# Antibody Fv variants against sulfurtransferase DsrE

The target is the sulfurtransferase DsrE from Moorellales.

Target sequence: MAQLCLVVQTGPYTYQNLDTAYGLARAALAKGHGVSLFLYIDGVVAANKNIDAPGERNIAAMLQELAAAGVRIASCGACSKFRGITDEMYIDGAEMGSLVDMADMIQEADVLINFGF

Starting Fv, with the heavy chain (HC) and light chain (LC) each numbered sequentially: VH: EVQLVESGGGLVQPGGSLRLSCAASGFTFEDDVMNWVRQAPGKGLEWVGEIRPKDSSHTTHYAESVKGRFTISRDDSKNSLYLQMNSLKTEDTAVYYCARLIPYMSEEQRGVMYLDPWGQGTTVTVSS VL: DIVMTQTPLSLSVTPGQPASISCKSSQSLLAPFLSTNLNWVLQKPGQSPQRLIYEVSKRASGVPDRFSGSGSGTDFTLKISRVEAEDVGVYYCMQRFGLITFGQGTKLEIK

In silico complex, binder last:
């Protein structure tokens, strides 16, 4: 067992990075690896429980599934506030994080994968 | 005016317990990571542990030298940080400082972290 | 734990002369999304520690420009271009890539 850290900088539905991160997280968990996910910059939008996607995959629900499967999900608090997202708006299983949480996730990881612009 | 003031130091016998307090003023205490750092007589600085904000579930981390014996807690309504020290050893003799870790995003969107401010310290002496 | 190693552990300097302190980390302090969180802390005699340098090279408010920091990865240096009597104290490097650790400290004295 290895520990993976996934950082996603891009928002849902415009970029497919959250879909790819979800697939990687599922595959890593299936192989007995640990996974953490840090939502950064526009990626913080994905933790918003108010996402309504009729007829589409619901990205917030996908992240909630990952959290229920044991993925630690933290979201940049400053990035959230800049986008009008408060901690009450987060899905269950995602937490507002500080930069110390991101530093921990990066330090603990055997593999870091960044999904940027 | 940002201040941290420690209290509760004193003389205690090995195996004893002591509780230190740190009173904070002049900043939004509940948003910050708080730390304890100690300095044995004539020695350097040693990090003791941290407690993260409520948004990080008040998660704590400790140096190996104190793990299992020391407990850090905070009361955000009183702007107070605490250090409960149990099973004290002579090696725990030190000045104990509280210090705030400031995290922020730089212009280059990189996380910056440093300790500021520091309290004046409170002295714990563990001797028989 | 990340071990921080300072050299020298003691310096005795004639006023007006330069001083240089080395700090090495047991692993790289470079990380994506993080600044290099290598800090220098000064403890003057009889005082609590105070922030001196953050982000390797940035001076804290009120720190004179004779203090400069440099370095990258694992190797870092604090320089004082002209030591003054008020610079006496113990200088510590400190990292926050992982949980905080300090160097052993470097005592600066005037001779």
């Amino acid at each position: 067992m290895a520990q993976l850290c996934l950082v996603v900088q891009t928002g849902p539905y415009t970029y497919q990075n959250l879909d790819t991160a979800y697939g990687l997280a599922r595959a890593a968990l299936a192989k007995g690896h640990g996974v953490s996910l840090f939502l950064y910059i526009d990626g913080v939008v994905a933790a918003n429980k108010n996402i309504d996607a009729p007829g589409e995959r619901n990205i917030a629900a996908m992240l909630q599934e990952l959290a229920a499967a044991g993925v630690r999900i933290a979201s940049c608090g400053a990035c959230s506030k800049f986008r009008g997202i408060t901690d009450e708006m987060y899905i269950d299983g995602a937490e507002m994080g500080s930069l110390v949480d991101m530093a921990d996730m990066i330090q603990e990881a055997d593999v870091l994968i960044n999904f940027g612009f | 005016e940002v201040q941290l003031v420690e209290s509760g130091g004193g003389l205690v016998q090995p195996g004893g317990s002591l509780r230190l307090s740190c009173a904070a003023s002049g900043f939004t205490f509940e948003d910050d990571v708080m730390n304890w750092v100690r300095q044995a007589p004539g020695k350097g600085l040693e990090w003791v542990g941290e407690i993260r904000p409520k948004d990080s579930s008040h998660t704590t981390h400790y140096a190996e030298s104190v793990k299992g014996r020391f407990t850090i807690s905070r009361d955000d309504s009183k702007n107070s940080l605490y250090l409960q020290m149990n099973s004290l050893k002579t090696e725990d003799t030190a000045v104990y400082y509280c210090a705030r870790l400031i995290p922020y995003m730089s212009e280059e969107q990189r996380g910056v972290m440093y300790l500021d401010p520091w309290g004046q310290g409170t002295t714990v002496t563990v001797s028989s | 734990d990340i071990v921080m190693t300072q050299t020298p552990l003691s310096l005795s300097v004639t006023p007006g002369q330069p001083a240089s302190i080395s700090c090495k980390s047991s692993q790289s302090l470079l990380a994506p999304f993080l600044s290099t969180n290598l800090n220098w802390v000064l403890q003057k005699p009889g005082q609590s520690p105070q922030r001196l340098i953050y982000e390797v090279s940035k001076r804290a408010s009120g720190v004179p420009d004779r203090f400069s920091g440099s370095g990258s990865g694992t190797d870092f240096t604090l320089k004082i271009s002209r030591v003054e009597a008020e610079d006496v104290g113990v200088y510590y490097c400190m990292q926050r890539f992982g949980l905080i650790t300090f160097g052993q400290g470097t005592k600066l004295e005037i001779k």

All structures and binding outcomes here are computed predictions, not measurements.

## LC CDR3 and HC CDR2

Were the binder to take on LC R96K, the predicted result would be essentially no change in binding. LC Arg96, in CDR3, rests against Val100 on a target helix and forms a salt bridge with Asp104, one turn along. Lysine keeps the positive charge but loses the bridge and only grazes Val100, while LC Phe97 gains contact with target Ile106. This bridge may be dispensable, or the new contact may offset its loss. The starting design remains the baseline.

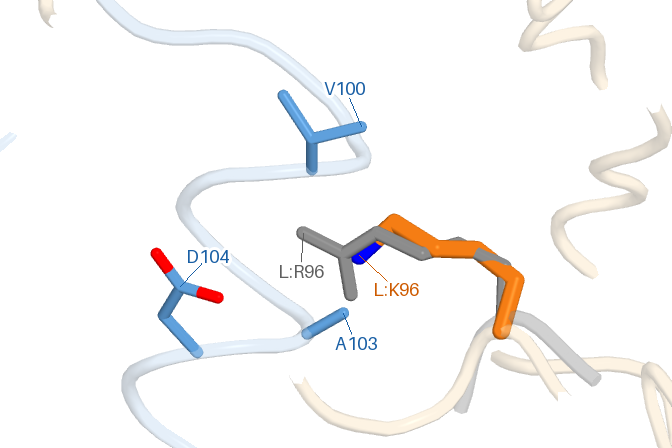
LC R96K beside target Val100, Ala103 and Asp104, with the old side chain in gray, the new one in orange and the target's residues in blue. In every panel, a dashed line is a polar contact in that particular model; a bond that most other predictions lack is treated as absent in the text.

With HC S56F, the modelled complex seems more loosely bound. HC Ser56, in CDR2, hydrogen-bonds to target Asp101. Phenylalanine lies against target Met96, Gly97 and Asp101 but cannot make that bond, and HC Val33 loses contact with target Val100. A nonpolar ring is probably a poor substitute for a hydroxyl beside a carboxylate, even though it touches more of the target. Serine stays.

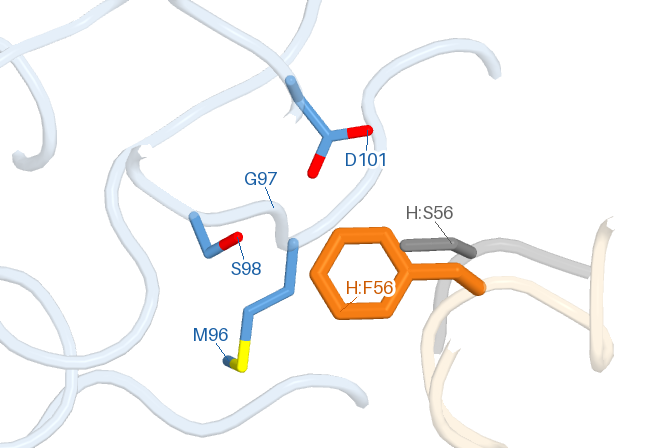
HC S56F with target Met96, Gly97, Ser98 and Asp101.

Within the binder, the LC F97Y replacement does not appreciably alter predicted affinity for the target. Either ring at this CDR3 position leans on target Gln107, farther along the same helix. The added hydroxyl finds no evident partner, and the baseline keeps phenylalanine.

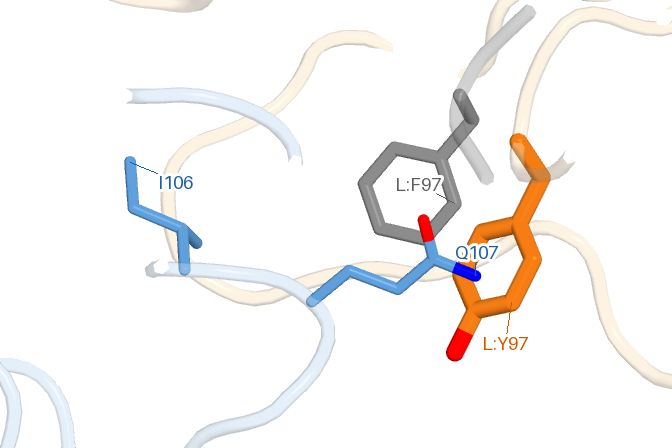
LC F97Y with target Ile106 and Gln107.

Were the binder to carry HC S56E, the expected result would be weaker binding. Glutamate touches target Gly97, but it gives up serine's hydrogen bond to target Asp101 and brings a negative charge close to both that residue and target Glu95. HC Pro103 also loses contact with target Leu99. Repulsion plausibly contributes, although the feature shared with the phenylalanine mutant is the loss of a small hydrogen-bond donor. The baseline is unchanged.

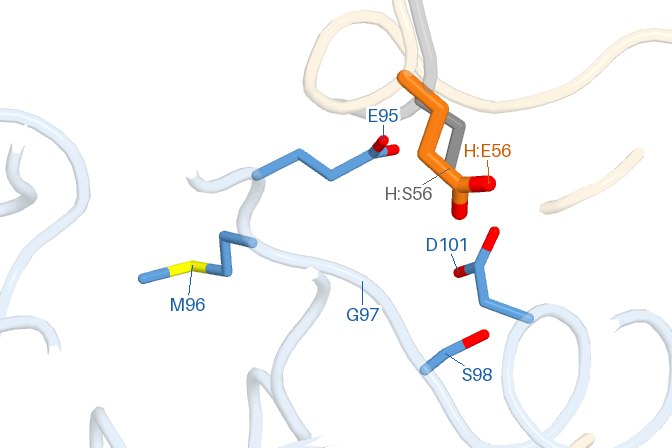
HC S56E with target Glu95, Met96, Gly97, Ser98 and Asp101.

## The HC loops at the start of the target helix

With HC P103V, the predicted complex seems more tightly bound. Proline and valine at this CDR3 position both sit against target Leu99, so the contacts alone do not explain the gain. Valine frees the backbone from proline's ring and offers a branched nonpolar side chain, either of which might improve the fit against leucine. This mutant becomes the baseline.

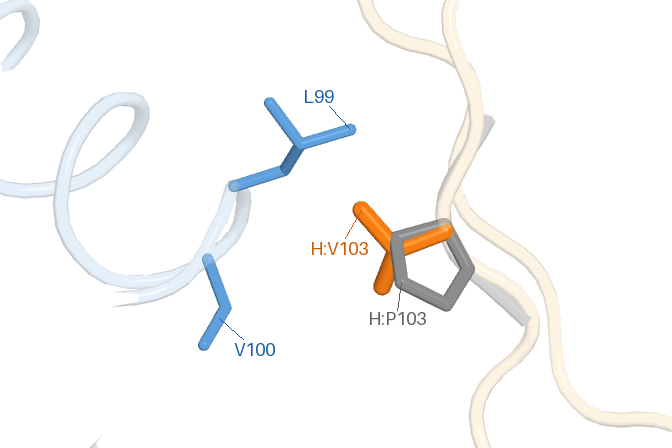
HC P103V near target Leu99 and Val100, with the old binder laid onto the new pose.

The HC R52M replacement decreases the binder's computed affinity for the target. HC Arg52, in CDR2, lies against target Val100 and forms salt bridges with target Asp101 and Asp104. Methionine preserves only the nonpolar contact, and HC Glu50 now sits close to the like charge of Asp104.

HC Val103 and HC Met113 gain contact with target Val100 as HC Val33 loses it. Also gone are the backbone hydrogen bond between HC Asp55 and target Gly97 and the hydrogen bond from HC Ser56 to target Ser98. Arginine's charge appears to secure the loop against this acidic patch, and it is retained.

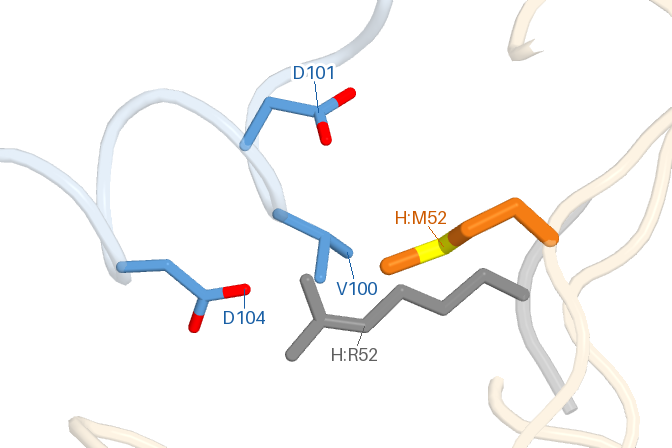
HC R52M with target Val100, Asp101 and Asp104.

Were the binder to take on HC R52T instead, binding would be predicted to weaken. Threonine is short and neutral, and it keeps no consistent contact with the target. As with methionine, HC Glu50 ends up near target Asp104, HC Val33 leaves target Val100, and the hydrogen bonds to target Gly97 and Ser98 disappear. A new salt bridge from HC Asp31 to target Lys81 and a contact between HC Ser56 and target Gly97 do not make up the difference. Both mutants suggest a need for positive charge that reaches the aspartates, so arginine stays.

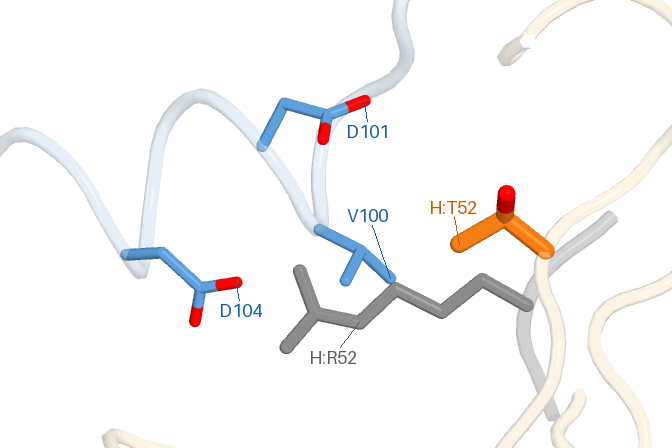
HC R52T with target Val100, Asp101 and Asp104.

## LC CDR1 and HC CDR3 farther along the helix

With LC L34Y, the modelled complex seems much more tightly bound. LC Leu34, in CDR1, touches target Ala103, whereas tyrosine lies against target Gln107, a turn farther on. An aromatic ring with a polar tip may suit glutamine's flat amide.

The interface also shifts elsewhere. HC Glu30 gains a salt bridge with target Lys81, HC Pro53 meets target Ser98, and HC Val103 reaches target Val100. Meanwhile LC Pro32 leaves target Leu112, and LC Phe33 leaves target Asn114. The benefit may therefore owe as much to how the whole Fv sits as to the local contact. Tyrosine joins HC Val103 in the baseline.

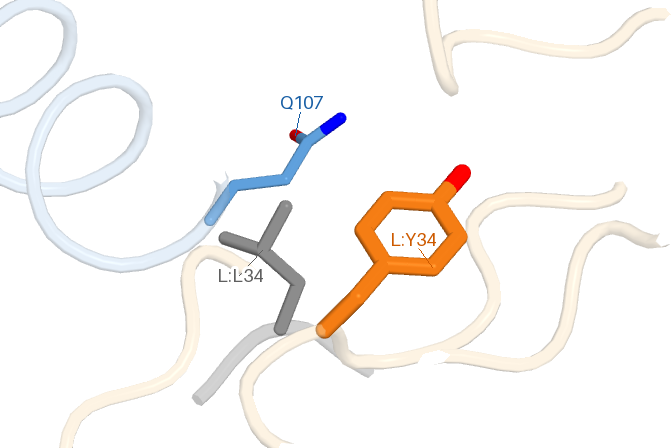
LC L34Y beside target Gln107, with the old binder laid onto the new pose.

Within the binder, LC F33W sharply decreases predicted affinity. In the baseline, LC Phe33 of CDR1 touches target Ile106 and the stretch from Ala109 to Leu112, where a loop leads into a strand. Tryptophan keeps Ile106 and Leu112 and reaches target Asn114, but gives up Ala109, Asp110 and Val111. LC Tyr34 gains target Ala103, while HC Glu30 loses its bridge to target Lys81 and HC Pro53 leaves target Ser98. The larger ring may push the Fv into a less favorable position. The replacement is dropped.

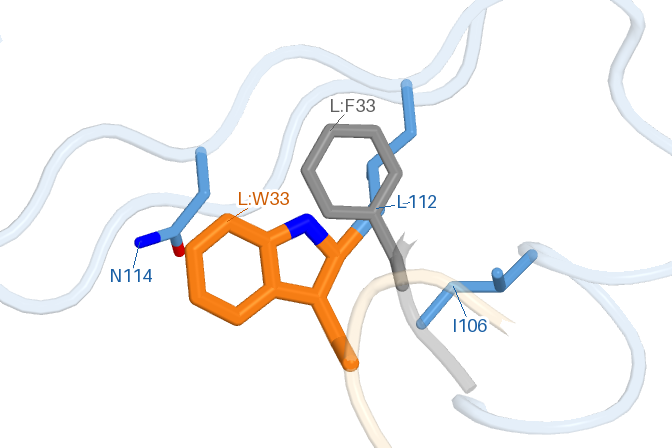
LC F33W near target Ile106, Leu112 and Asn114, with the old binder laid onto the new pose.

Were the binder to adopt HC M113I, the computed result would be a large loss of binding. HC Met113, in CDR3, only brushes target Val100, Ala103 and Asp104, and isoleucine makes no lasting contact. HC Met105 loses target Ala103 as LC Tyr34 gains it, and LC Phe33 loses target Ala109. Such light contacts do not readily explain so large an effect. Possibly the flexible methionine supports a loop shape that the β-branched isoleucine disturbs. The baseline keeps methionine.

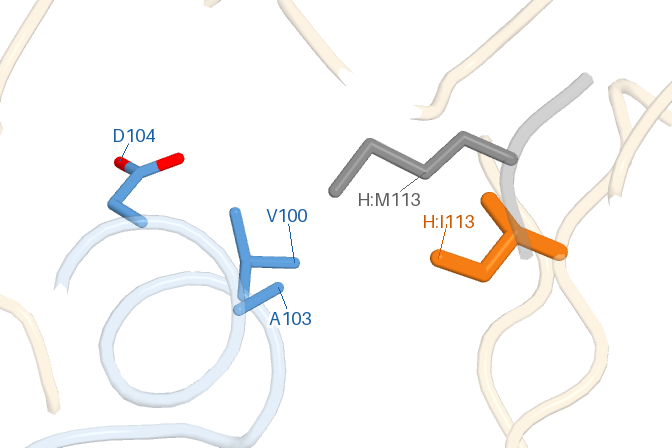
HC M113I with target Val100, Ala103 and Asp104.

With LC F33D, the predicted complex seems more tightly bound. Aspartate retains only the contact with target Ile106, giving up the stretch from Ala109 to Leu112. The new contacts arise in HC CDR3, where Met105 meets target Tyr40 and Gln109 hydrogen-bonds to target Gln9 and Asn114. Contacts lapse between HC Pro53 and target Ser98, HC Met105 and target Ala103, and LC Tyr34 and target Gln107.

Taken with the tryptophan mutant, this suggests that less bulk at LC position 33 lets HC CDR3 settle against the target. Aspartate forms no salt bridge, and these mutants do not separate the effect of its size from that of its polarity. The replacement is carried into the baseline.

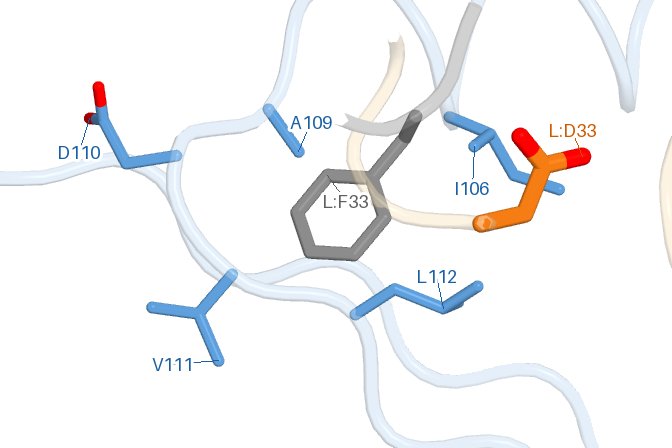
LC F33D with target Ile106, Ala109, Asp110, Val111 and Leu112.

## Around target Gln107 and Ser98

The LC F97T replacement leaves the binder's predicted affinity about where it was. The phenylalanine ring rests on target Gln107, which the smaller threonine only skims. Close contact from this side chain seems to contribute little, and the baseline stands.

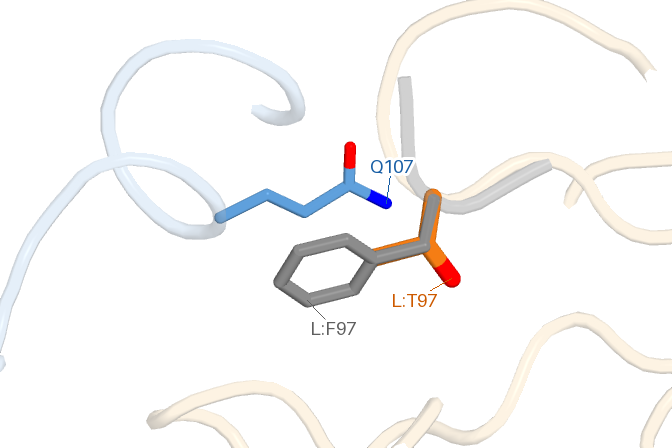
LC F97T with target Gln107.

Were the binder to take on HC P53D, no real change in binding would be expected. HC Pro53, in CDR2, makes only glancing contact with target Ser98 and Val100. Aspartate adds a hydrogen bond to Ser98, and HC Met105 gains target Leu99, but HC Asp55 loses its backbone hydrogen bond with target Gly97. The gains and the loss may roughly cancel. Proline is retained.

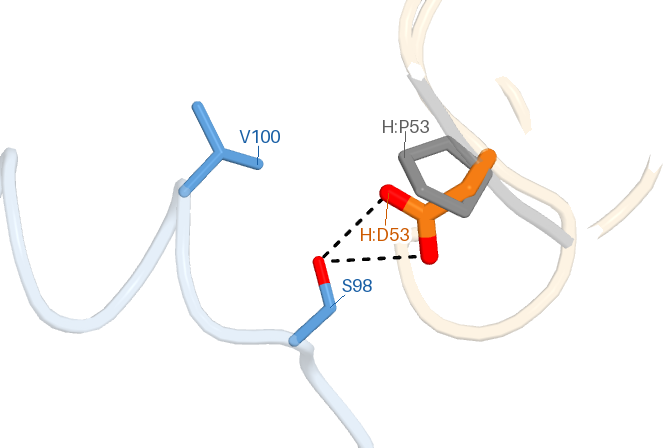
HC P53D with target Ser98 and Val100.

With LC F97I, the modelled complex seems about as tightly bound as the baseline. Isoleucine sits against target Gln107, as phenylalanine does. Since tyrosine and threonine also make little difference, the position apparently has no need of an aromatic ring. Phenylalanine stays.

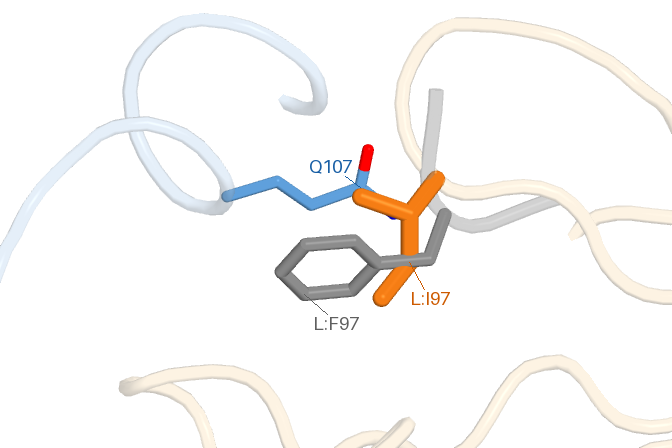
LC F97I with target Gln107.

## The interface as a whole

The highest-ranked design combines HC P103V, LC L34Y and LC F33D. It is predicted to bind far better than the starting Fv, and its interface is modelled with confidence.

Final sequence: VH: EVQLVESGGGLVQPGGSLRLSCAASGFTFEDDVMNWVRQAPGKGLEWVGEIRPKDSSHTTHYAESVKGRFTISRDDSKNSLYLQMNSLKTEDTAVYYCARLIVYMSEEQRGVMYLDPWGQGTTVTVSS VL: DIVMTQTPLSLSVTPGQPASISCKSSQSLLAPDYSTNLNWVLQKPGQSPQRLIYEVSKRASGVPDRFSGSGSGTDFTLKISRVEAEDVGVYYCMQRFGLITFGQGTKLEIK

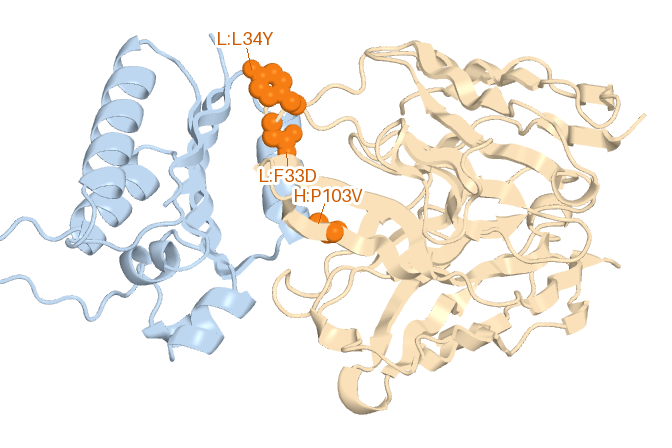
The whole final complex, with the target in pale blue, the binder in pale orange and the side chains that differ from the start as orange spheres.

The predictions favor a binder that covers the nonpolar residues of the target helix from Leu99 to Gln107 while pairing with its acidic ones. In HC CDR2, that means arginine at position 52 for target Asp101 and Asp104, and a small hydrogen-bond donor at position 56 for target Ser98 and Asp101. Between them, HC Asp55 bonds to target Ala78, Lys81 and Gly97, though no mutant tests it directly.

In HC CDR3, the predictions prefer valine to proline at position 103, against target Leu99 and Val100, and methionine to isoleucine at position 113, by target Ala103. In LC CDR1, they favor tyrosine at position 34 and a small polar residue, here aspartate, at position 33. With that combination, HC Met105 reaches target Tyr40 and HC Gln109 bonds to target Gln9 and Asn114. LC CDR3 meets target Asp104 and Gln107 but is more permissive, accepting lysine at position 96 and varied side chains at 97. HC position 53 likewise tolerates aspartate.

The predictions disfavor a neutral residue at HC 52, a bulky or acidic one at HC 56, the β-branched isoleucine at HC 113 and a larger ring at LC 33.